The target is a bacterial cyclopentanol dehydrogenase.

Target sequence: MRLENKVALFSGGARGMGAVEAKLFAQEGAKVVIGDMLEDDGHQIEAEINESGGSCVFIPLDVSDEDAWQKAVTETVARFGKLDTLVNNAGIYRAHNVEETSSDEWDQVMDINAKGVFLGTKHATPAMRNSGGGSIVNISSVAAL

Starting antibody Fv, numbered sequentially along each chain: VH: EVQLLESGGDLIQPGGSLRLSCAASGVDFEKDLMSWVRQAPGKGLEWVSIIYGKGITEYADSVKGRFTISRDNSKNTLYLQMHSLRAEDTAVYYCARLSVVDGKDVWGKGTTVTVSS VL: DIVMTQSPSFLSASVGDRVTITCRASQGINIVVAWYQQKPGKAPKLLIQAASNLQSGVPSRFSGSGSGTEFTLTISSLQPEDFATYYCQQRKERPTTFGQGTKVEIK

Modelled complex:
């Protein structure tokens, strides 16, 4: 398995690209933690991965909340003993041109997409460094940012 | 080396109160998950409470409303404030630190609480 | 709460024997299991986390396996210093719970 003995934490892993990536990581032998606000969807992905013989745990995670990030990393390490890979996948996208985007809407996008990447990187780095270095994968849905 | 030293255990009557302390050395536990686990005489281990580095707390149902976990990061010390003590709270109370980088835990030597008339 | 049930509760064996301790969870916990050794009068010591990850400084004769609801701690060749009580712990959800313990006695 290409990822045997690896532990990966995904933000935004309950749907879409994050869920697909989490399943692929698990198929390659990784232990996977899915962080998302969509609890029902997250538990569904958790169940699908585990029923397929993979290893997955879901944790509630609002990527704009620093305390939630600290808790998510703590719980990843508590359950699986390390963290090797952070996949920053949580993001939102607004299909508006600049003139139609309100200041509040822009702030919401930036809180989730940019702050989420910063907080995830900040809190995951100590554990990843302890694992002999690690990988950060930024798969923001707002590639235009 | 990381070391944890619990204190404050005593003999106390039912309904009484005690505060346990756990002093940490060899590590700054500011970000680590800290917990209390107890062991009744001749019995197994029972989780009591945890506190995250950011202060979020969780409690076992058997102690909720009676016990309060807290930490003073400036003193590198964990506390367990116990009220309304019952005979079934009699146990050795262990402080445990779980590293946020590798999930390894280190336990103190324990402090004994005896609740008896 | 997730109930962890260990078997056997007591075990008597000779030095050199292969010892197997089983832990069953009342519901699926994937691999989120730890194993501890506790000697009389001492705090528990972590041996294994995530079902099979041997901790640094723990002798290689200790191993763990299992997933879902069934988990095993194995001592491949029992040594005199392995006299202790062994506990499994699920770390999947709170309250985190321990098995009732397996006391291993050396003949």
């Amino acid at each position: 398995m290409r990822l045997e003995n690896k532990v990966a934490l995904f933000s935004g892993g309950a749907r879409g690209m994050g869920a697909v990536e989490a399943k692929l990581f698990a198929q390659e032998g990784a232990k996977v933690v899915i962080g998302d606000m969509l609890e029902d969807d997250g538990h569904q992905i958790e169940a699908e991965i585990n029923e397929s013989g993979g290893s997955c745990v879901f944790i509630p995670l609002d990527v704009s909340d620093e305390d939630a990030w600290q808790k998510a990393v703590t719980e990843t390490v508590a359950r699986f003993g390390k963290l090797d890979t952070l996949v920053n996948n949580a993001g939102i996208y607004r299909a508006h041109n600049v003139e139609e985007t309100s200041s509040d809407e822009w702030d919401q996008v930036m809180d989730i997409n940019a702050k989420g990447v910063f907080l995830g990187t900040k809190h995951a780095t100590p554990a990843m460094r302890n694992s002999g270095g690690g990988s950060i994968v930024n798969i923001s849905s707002v590639a235009a940012l | 080396e990381v070391q944890l030293l619990e204190s404050g255990g005593d003999l106390i009557q039912p309904g009484g109160s005690l505060r346990l302390s756990c002093a940490a050395s060899g590590v700054d536990f500011e970000k680590d998950l800290m917990s209390w686990v107890r062991q009744a005489p001749g019995k197994g281990l029972e989780w009591v409470s945890i506190i995250y580095g950011k202060g979020i707390t969780e409690y076992a149902d058997s102690v909720k409303g009676r016990f309060t976990i807290s930490r003073d990061n400036s003193k590198n010390t964990l506390y367990l404030q116990m009220h309304s003590l019952r005979a079934e709270d009699t146990a050795v109370y262990y402080c445990a630190r779980l590293s946020v980088v590798d999930g390894k835990d280190v336990w103190g030597k324990g402090t004994t609480v005896t609740v008896s008339s | 709460d997730i109930v962890m049930t260990q078997s056997p509760s007591f075990l008597s064996a000779s030095v050199g024997d292969r010892v197997t301790i089983t832990c069953r969870a009342s519901q699926g916990i994937n691999i989120v299991v730890a194993w501890y050794q506790q000697k009389p009068g001492k705090a528990p010591k972590l041996l294994i986390q995530a079902a099979s990850n041997l901790q640094s400084g723990v002798p290689s004769r200790f191993s763990g396996s299992g997933s879902g609801t069934e988990f095993t701690l194995t001592i491949s060749s029992l040594q005199p210093e392995d006299f202790a009580t062994y506990y499994c712990q699920q770390r999947k959800e709170r309250p985190t719970t321990f098995g009732q313990g397996t006391k291993v006695e050396i003949k």

All structures and binding effects here are computed rather than measured, and may be mistaken.

## Design 1

Q: What do heavy-chain K54L (CDR-H2) and light-chain K92R (CDR-L3) do together?

A: The predicted effect is strongly negative. K54 lay against target D67 and Q70, and the K92 backbone hydrogen-bonded to target R79. No reliable pose remains, and neither substitution can be singled out. The starting antibody remains the template.

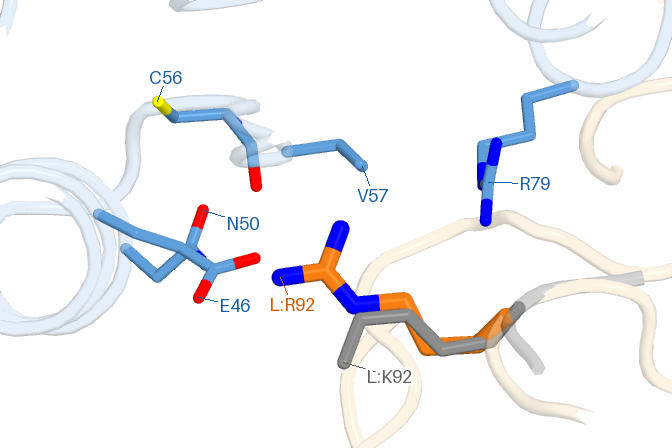
Light-chain K92R overlaid near target E46, V57 and R79, with the old side chain gray, the new orange and target residues blue. Dashes in these pictures mark polar contacts in a single prediction; some don't hold up in repeat predictions, and the text doesn't count them.

## Design 2

Q: How does heavy-chain I56S, in CDR-H2, fare?

A: Its predicted effect is positive. Isoleucine only grazed target K71, serine makes no lasting contact, and heavy-chain E58 loses its salt bridge to K71. These contacts do not explain the gain. I56S enters the template.

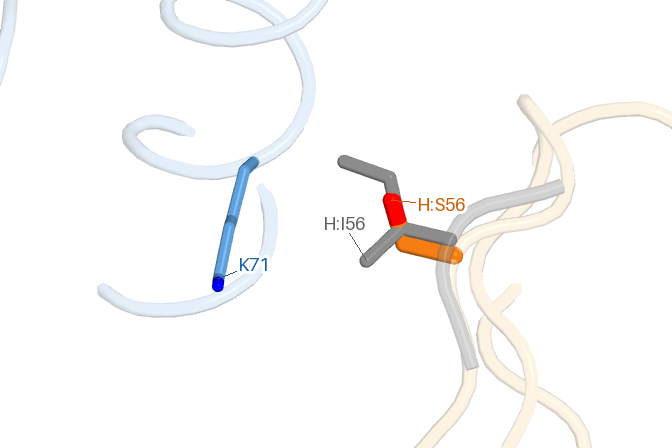
Heavy-chain I56S beside target K71.

## Design 3

Q: What about light-chain K92N?

A: The predicted effect is strongly negative. Lysine rested on target V57 while its backbone bonded to R79; with asparagine, no dependable pose emerges. Asparagine could offer the same backbone bond, so lysine's reach or charge probably matters.

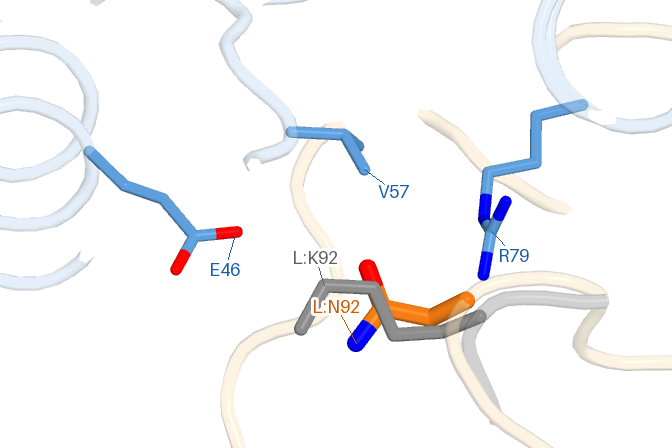
Light-chain K92N overlaid near target E46, V57 and R79.

## Design 4

Q: What follows from light-chain Q49A (framework) with light-chain R94S (CDR-L3)?

A: A large negative effect is predicted, and the pose becomes uncertain. Q49 only brushed target V77, A78 and G81, whereas R94 formed a salt bridge with E75. Serine may be too short to engage E75, but the substitutions are not separated.

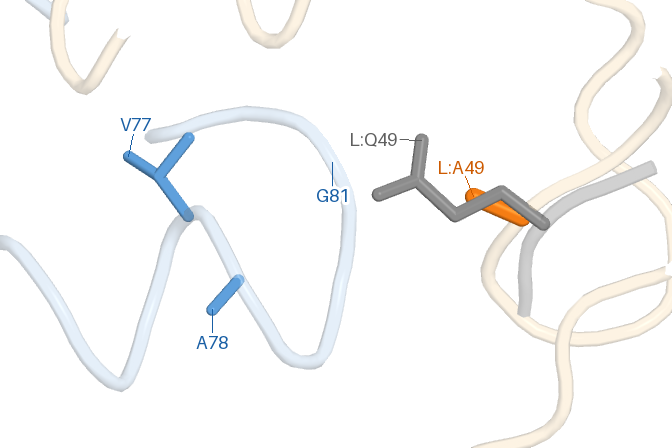
Light-chain Q49A near target V77, A78 and G81.

## Design 5

Q: How does CDR-H3 respond to heavy-chain D102G?

A: The predicted effect is negative. Aspartate lightly touched target V77, G81 and N130; glycine grazes only N130. The antibody shifts, and heavy-chain Y52 trades target T74 and E75 for D67 and Q70. Glycine's flexibility may loosen a loop that sets the pose.

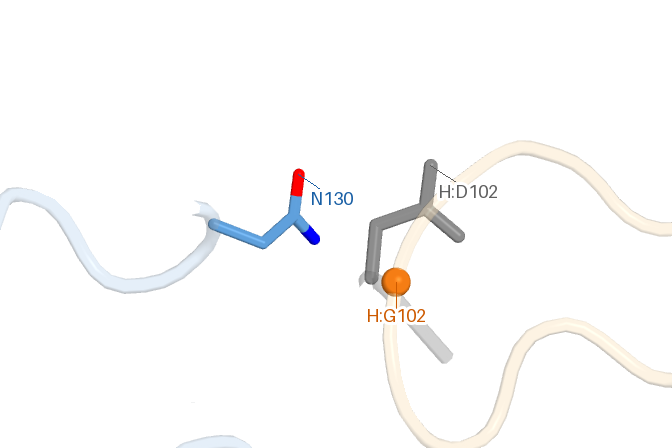
Heavy-chain D102G near target N130, with the old binder overlaid on the new pose.

## Design 6

Q: What does heavy-chain K54L do alone?

A: Here the predicted effect is positive. Leucine keeps the backbone bond to target Q70 and packs against E66 and Q70, plausibly suiting their carbon stems. Heavy-chain S56 gains a hydrogen bond to target D67 and heavy-chain E30 one to Q70, although CDR-H3 loses some packing.

K54L joins the template. Suspicion for design 1 now falls on light-chain K92R, though that design lacked heavy-chain I56S.

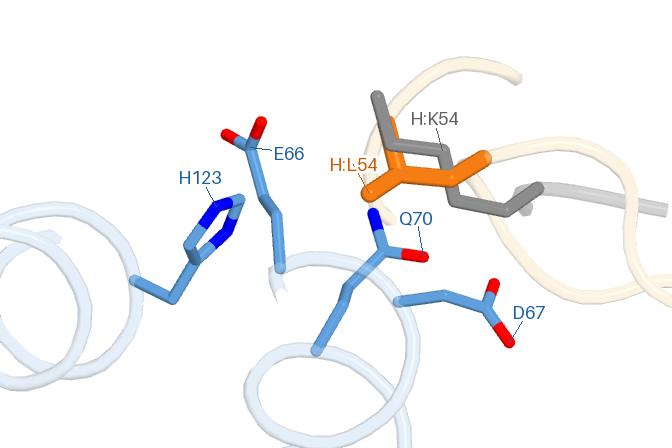
Heavy-chain K54L among target E66, D67, Q70 and H123.

## Design 7

Q: Does heavy-chain E30D, in CDR-H1, matter?

A: The predicted effect is neutral. Both residues bond to target Q70 through their backbone, so side-chain length seems unimportant. The template keeps glutamate.

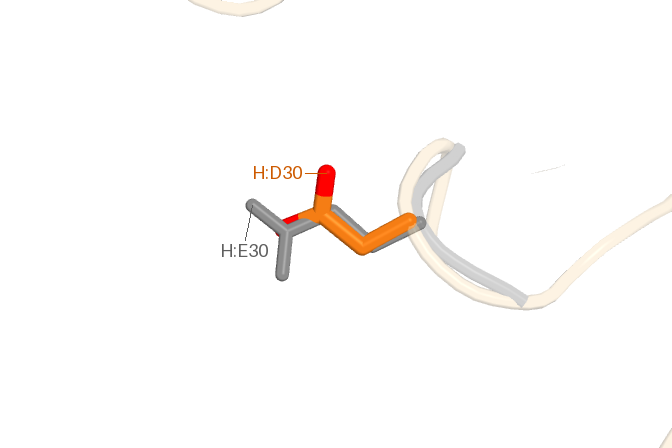
Heavy-chain E30D, with no target residue near enough to draw.

## Design 8

Q: And light-chain N30G, in CDR-L1?

A: The predicted effect is sharply negative. Asparagine hydrogen-bonded to target N50, S55 and the G54 backbone. Glycine has no side chain to meet this patch, which may be why no convincing pose is found.

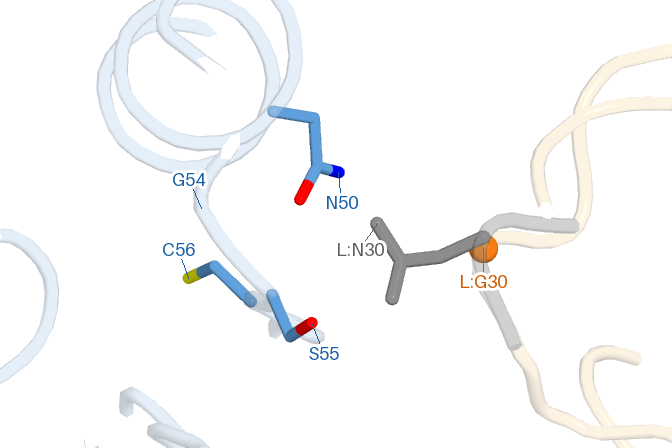
Light-chain N30G overlaid near target N50, G54 and S55.

## Design 9

Q: What happens with heavy-chain Y52E (CDR-H2) plus light-chain I31K (CDR-L1)?

A: The pair has a strongly negative predicted effect and no trustworthy pose. Y52 covered target K71, T74 and E75, hydrogen-bonding to E75; light-chain I31 packed against target K31 and F80. Each substitution puts a charge near a like charge, so either could be responsible.

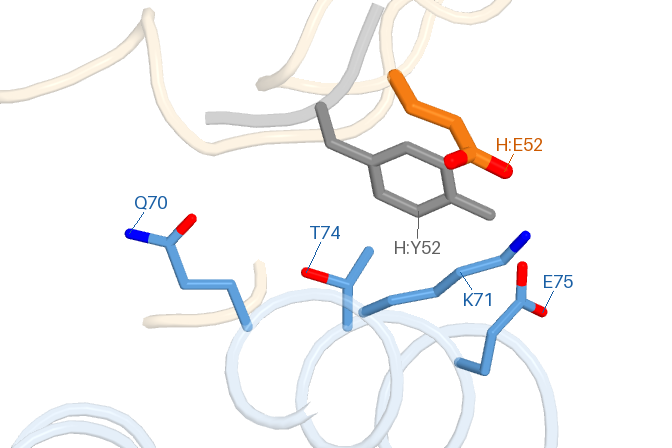
Heavy-chain Y52E near target Q70, K71, T74 and E75.

## Design 10

Q: How do heavy-chain G53Y (CDR-H2) and light-chain R94Y fare?

A: Together, their predicted effect is positive. Y53 keeps glycine's backbone bond to target Q70, adds packing on Q70 and H123, and hydrogen-bonds to H123. Y94 replaces the salt bridge to target E75 with a hydrogen bond and packing. CDR-H3 regains target T74 and P126, while heavy-chain E30 loses its bond.

Tyrosine offers both a broad ring and a hydroxyl, which may help at either site. Both substitutions enter the template and share the credit.

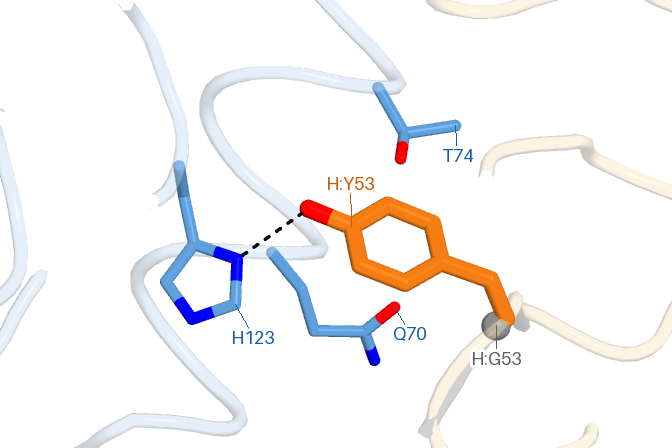
Heavy-chain G53Y beside target Q70, T74 and H123.

## Design 11

Q: What comes of light-chain N30L?

A: The predicted effect is neutral, so asparagine stays. Leucine gives up the hydrogen bonds but packs against target E46, N50 and V57, while light-chain K92 loses a salt bridge to E46. Given the glycine result, this site seems to need a side chain in contact, whether polar or not.

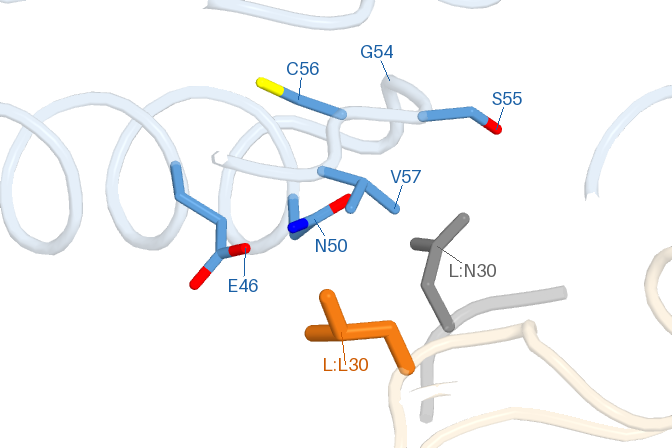
Light-chain N30L among target E46, N50, S55 and V57.

## Design 12

Q: What does heavy-chain L54M change?

A: The predicted effect is negligible. Methionine loses the backbone bond to target Q70 but still packs on E66 and Q70, suggesting that this packing counts for more. The template retains leucine.

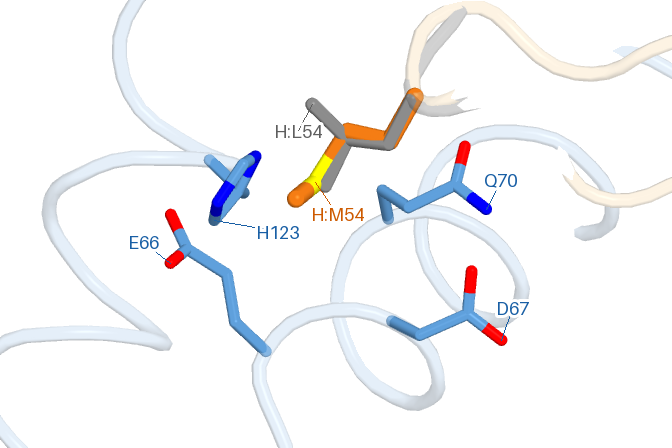
Heavy-chain L54M among target E66, D67, Q70 and H123.

## Design 13

Q: How does heavy-chain L98Y, in CDR-H3, turn out?

A: A negative effect is predicted. Leucine packed on target A78; tyrosine does too, and also touches V77 and bonds to its backbone. The added contacts do not explain the loss, though the ring may be too bulky here.

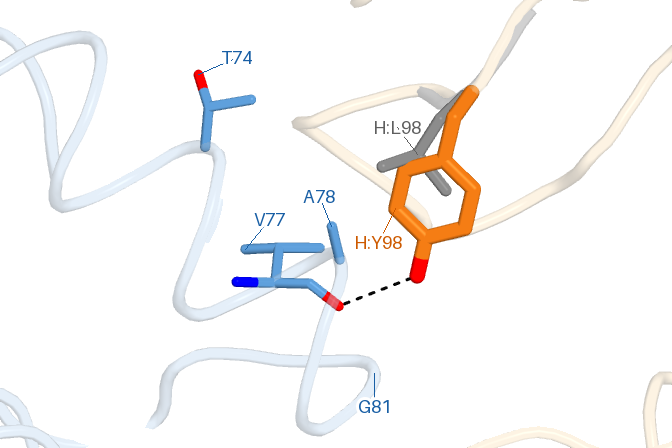
Heavy-chain L98Y near target T74, V77 and A78.

## Design 14

Q: And heavy-chain L54V?

A: Its predicted effect is negative. Valine packs on target D67, Q70 and K71, losing E66 and the backbone bond to Q70. Neighbouring heavy-chain Y53 loses its hydrogen bonds to Q70 and H123. A shorter side chain branching next to the backbone may reseat the loop.

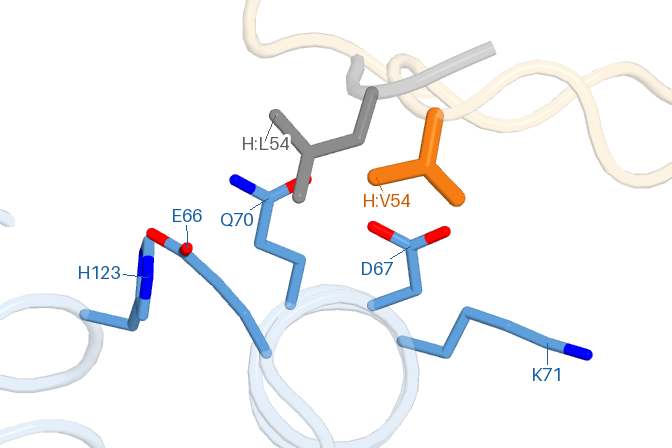
Heavy-chain L54V among target E66, D67, Q70 and K71.

## Design 15

Q: What about heavy-chain L33F (CDR-H1) with heavy-chain L54I?

A: The predicted effect is strongly negative, with no reliable pose. L33 rested on target T74, and L54 on E66 and Q70. Phenylalanine may crowd T74, and isoleucine branches early like valine; either could contribute.

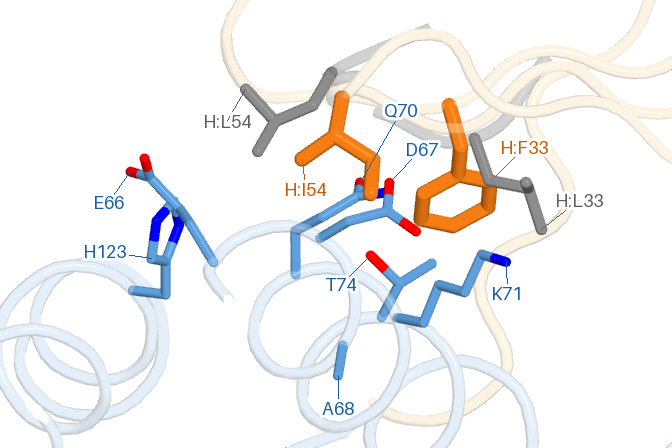
Heavy-chain L54I and L33F overlaid near target E66, Q70 and T74.

## Design 16

Q: What does heavy-chain S99H do in CDR-H3?

A: It has a large negative predicted effect. Serine only skimmed target V77, and histidine makes no stable contact. So small a contact change cannot explain the result; the loop's shape may depend on a small residue here.

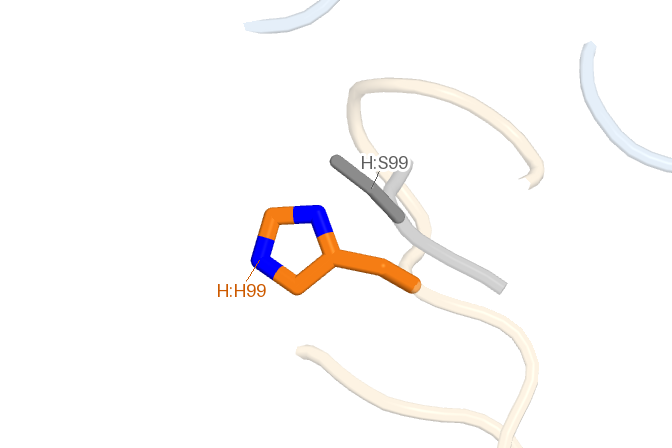
Heavy-chain S99H, with no target residue near enough to draw.

## Design 17

Q: What follows from heavy-chain S56K with heavy-chain S99V?

A: The predicted effect is strongly negative, and no pose is dependable. The substitutions remove the serine bonded to target D67 and enlarge the one near V77. Lysine might be repelled by target K71, or valine might distort CDR-H3; the pair cannot tell us which.

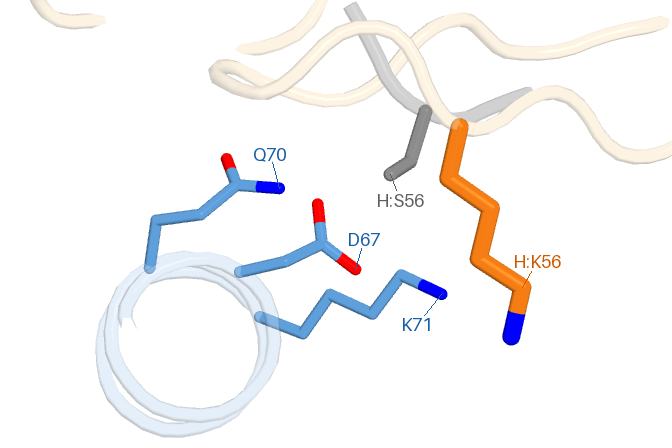
Heavy-chain S56K overlaid near target D67, Q70 and K71.

## What the target wants

Design 10 is the best overall, carrying heavy-chain G53Y, K54L and I56S and light-chain R94Y. Its predicted binding is far better than the starting antibody's, and its modelled interface is confident.

Final sequence: VH: EVQLLESGGDLIQPGGSLRLSCAASGVDFEKDLMSWVRQAPGKGLEWVSIIYYLGSTEYADSVKGRFTISRDNSKNTLYLQMHSLRAEDTAVYYCARLSVVDGKDVWGKGTTVTVSS VL: DIVMTQSPSFLSASVGDRVTITCRASQGINIVVAWYQQKPGKAPKLLIQAASNLQSGVPSRFSGSGSGTEFTLTISSLQPEDFATYYCQQRKEYPTTFGQGTKVEIK

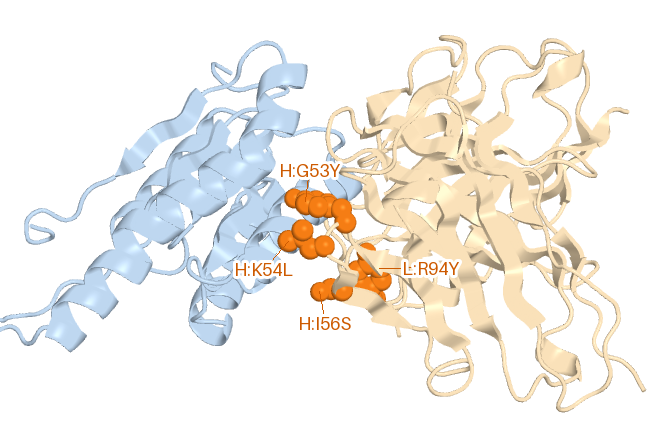
The final complex, with the target pale blue, the binder pale orange and substituted side chains as orange spheres.

The predictions favor covering the target's helical stretch from E66 to F80. On the heavy chain, that means tyrosine at 52 across K71, T74 and E75, tyrosine at 53 reaching H123, leucine or methionine at 54 against E66 and Q70, and serine at 56 by D67. Aliphatic heavy-chain L33, L98, V100 and V101 cover target T74, A78, V73 and P126.

On the light chain, they favor asparagine or leucine at 30 by target N50, hydrophobic I31 and V32 on F80, and lysine at 92, pairing with E46 while its backbone holds R79. Tyrosine at 94 suits target E75, though it is tested only alongside heavy-chain G53Y.

They disfavor glycine at light-chain 30 or heavy-chain 102, asparagine and possibly arginine at light-chain 92, valine at heavy-chain 54, and larger residues at heavy-chain 98 or 99. Placing like charges together also looks risky, although that evidence comes only from paired substitutions.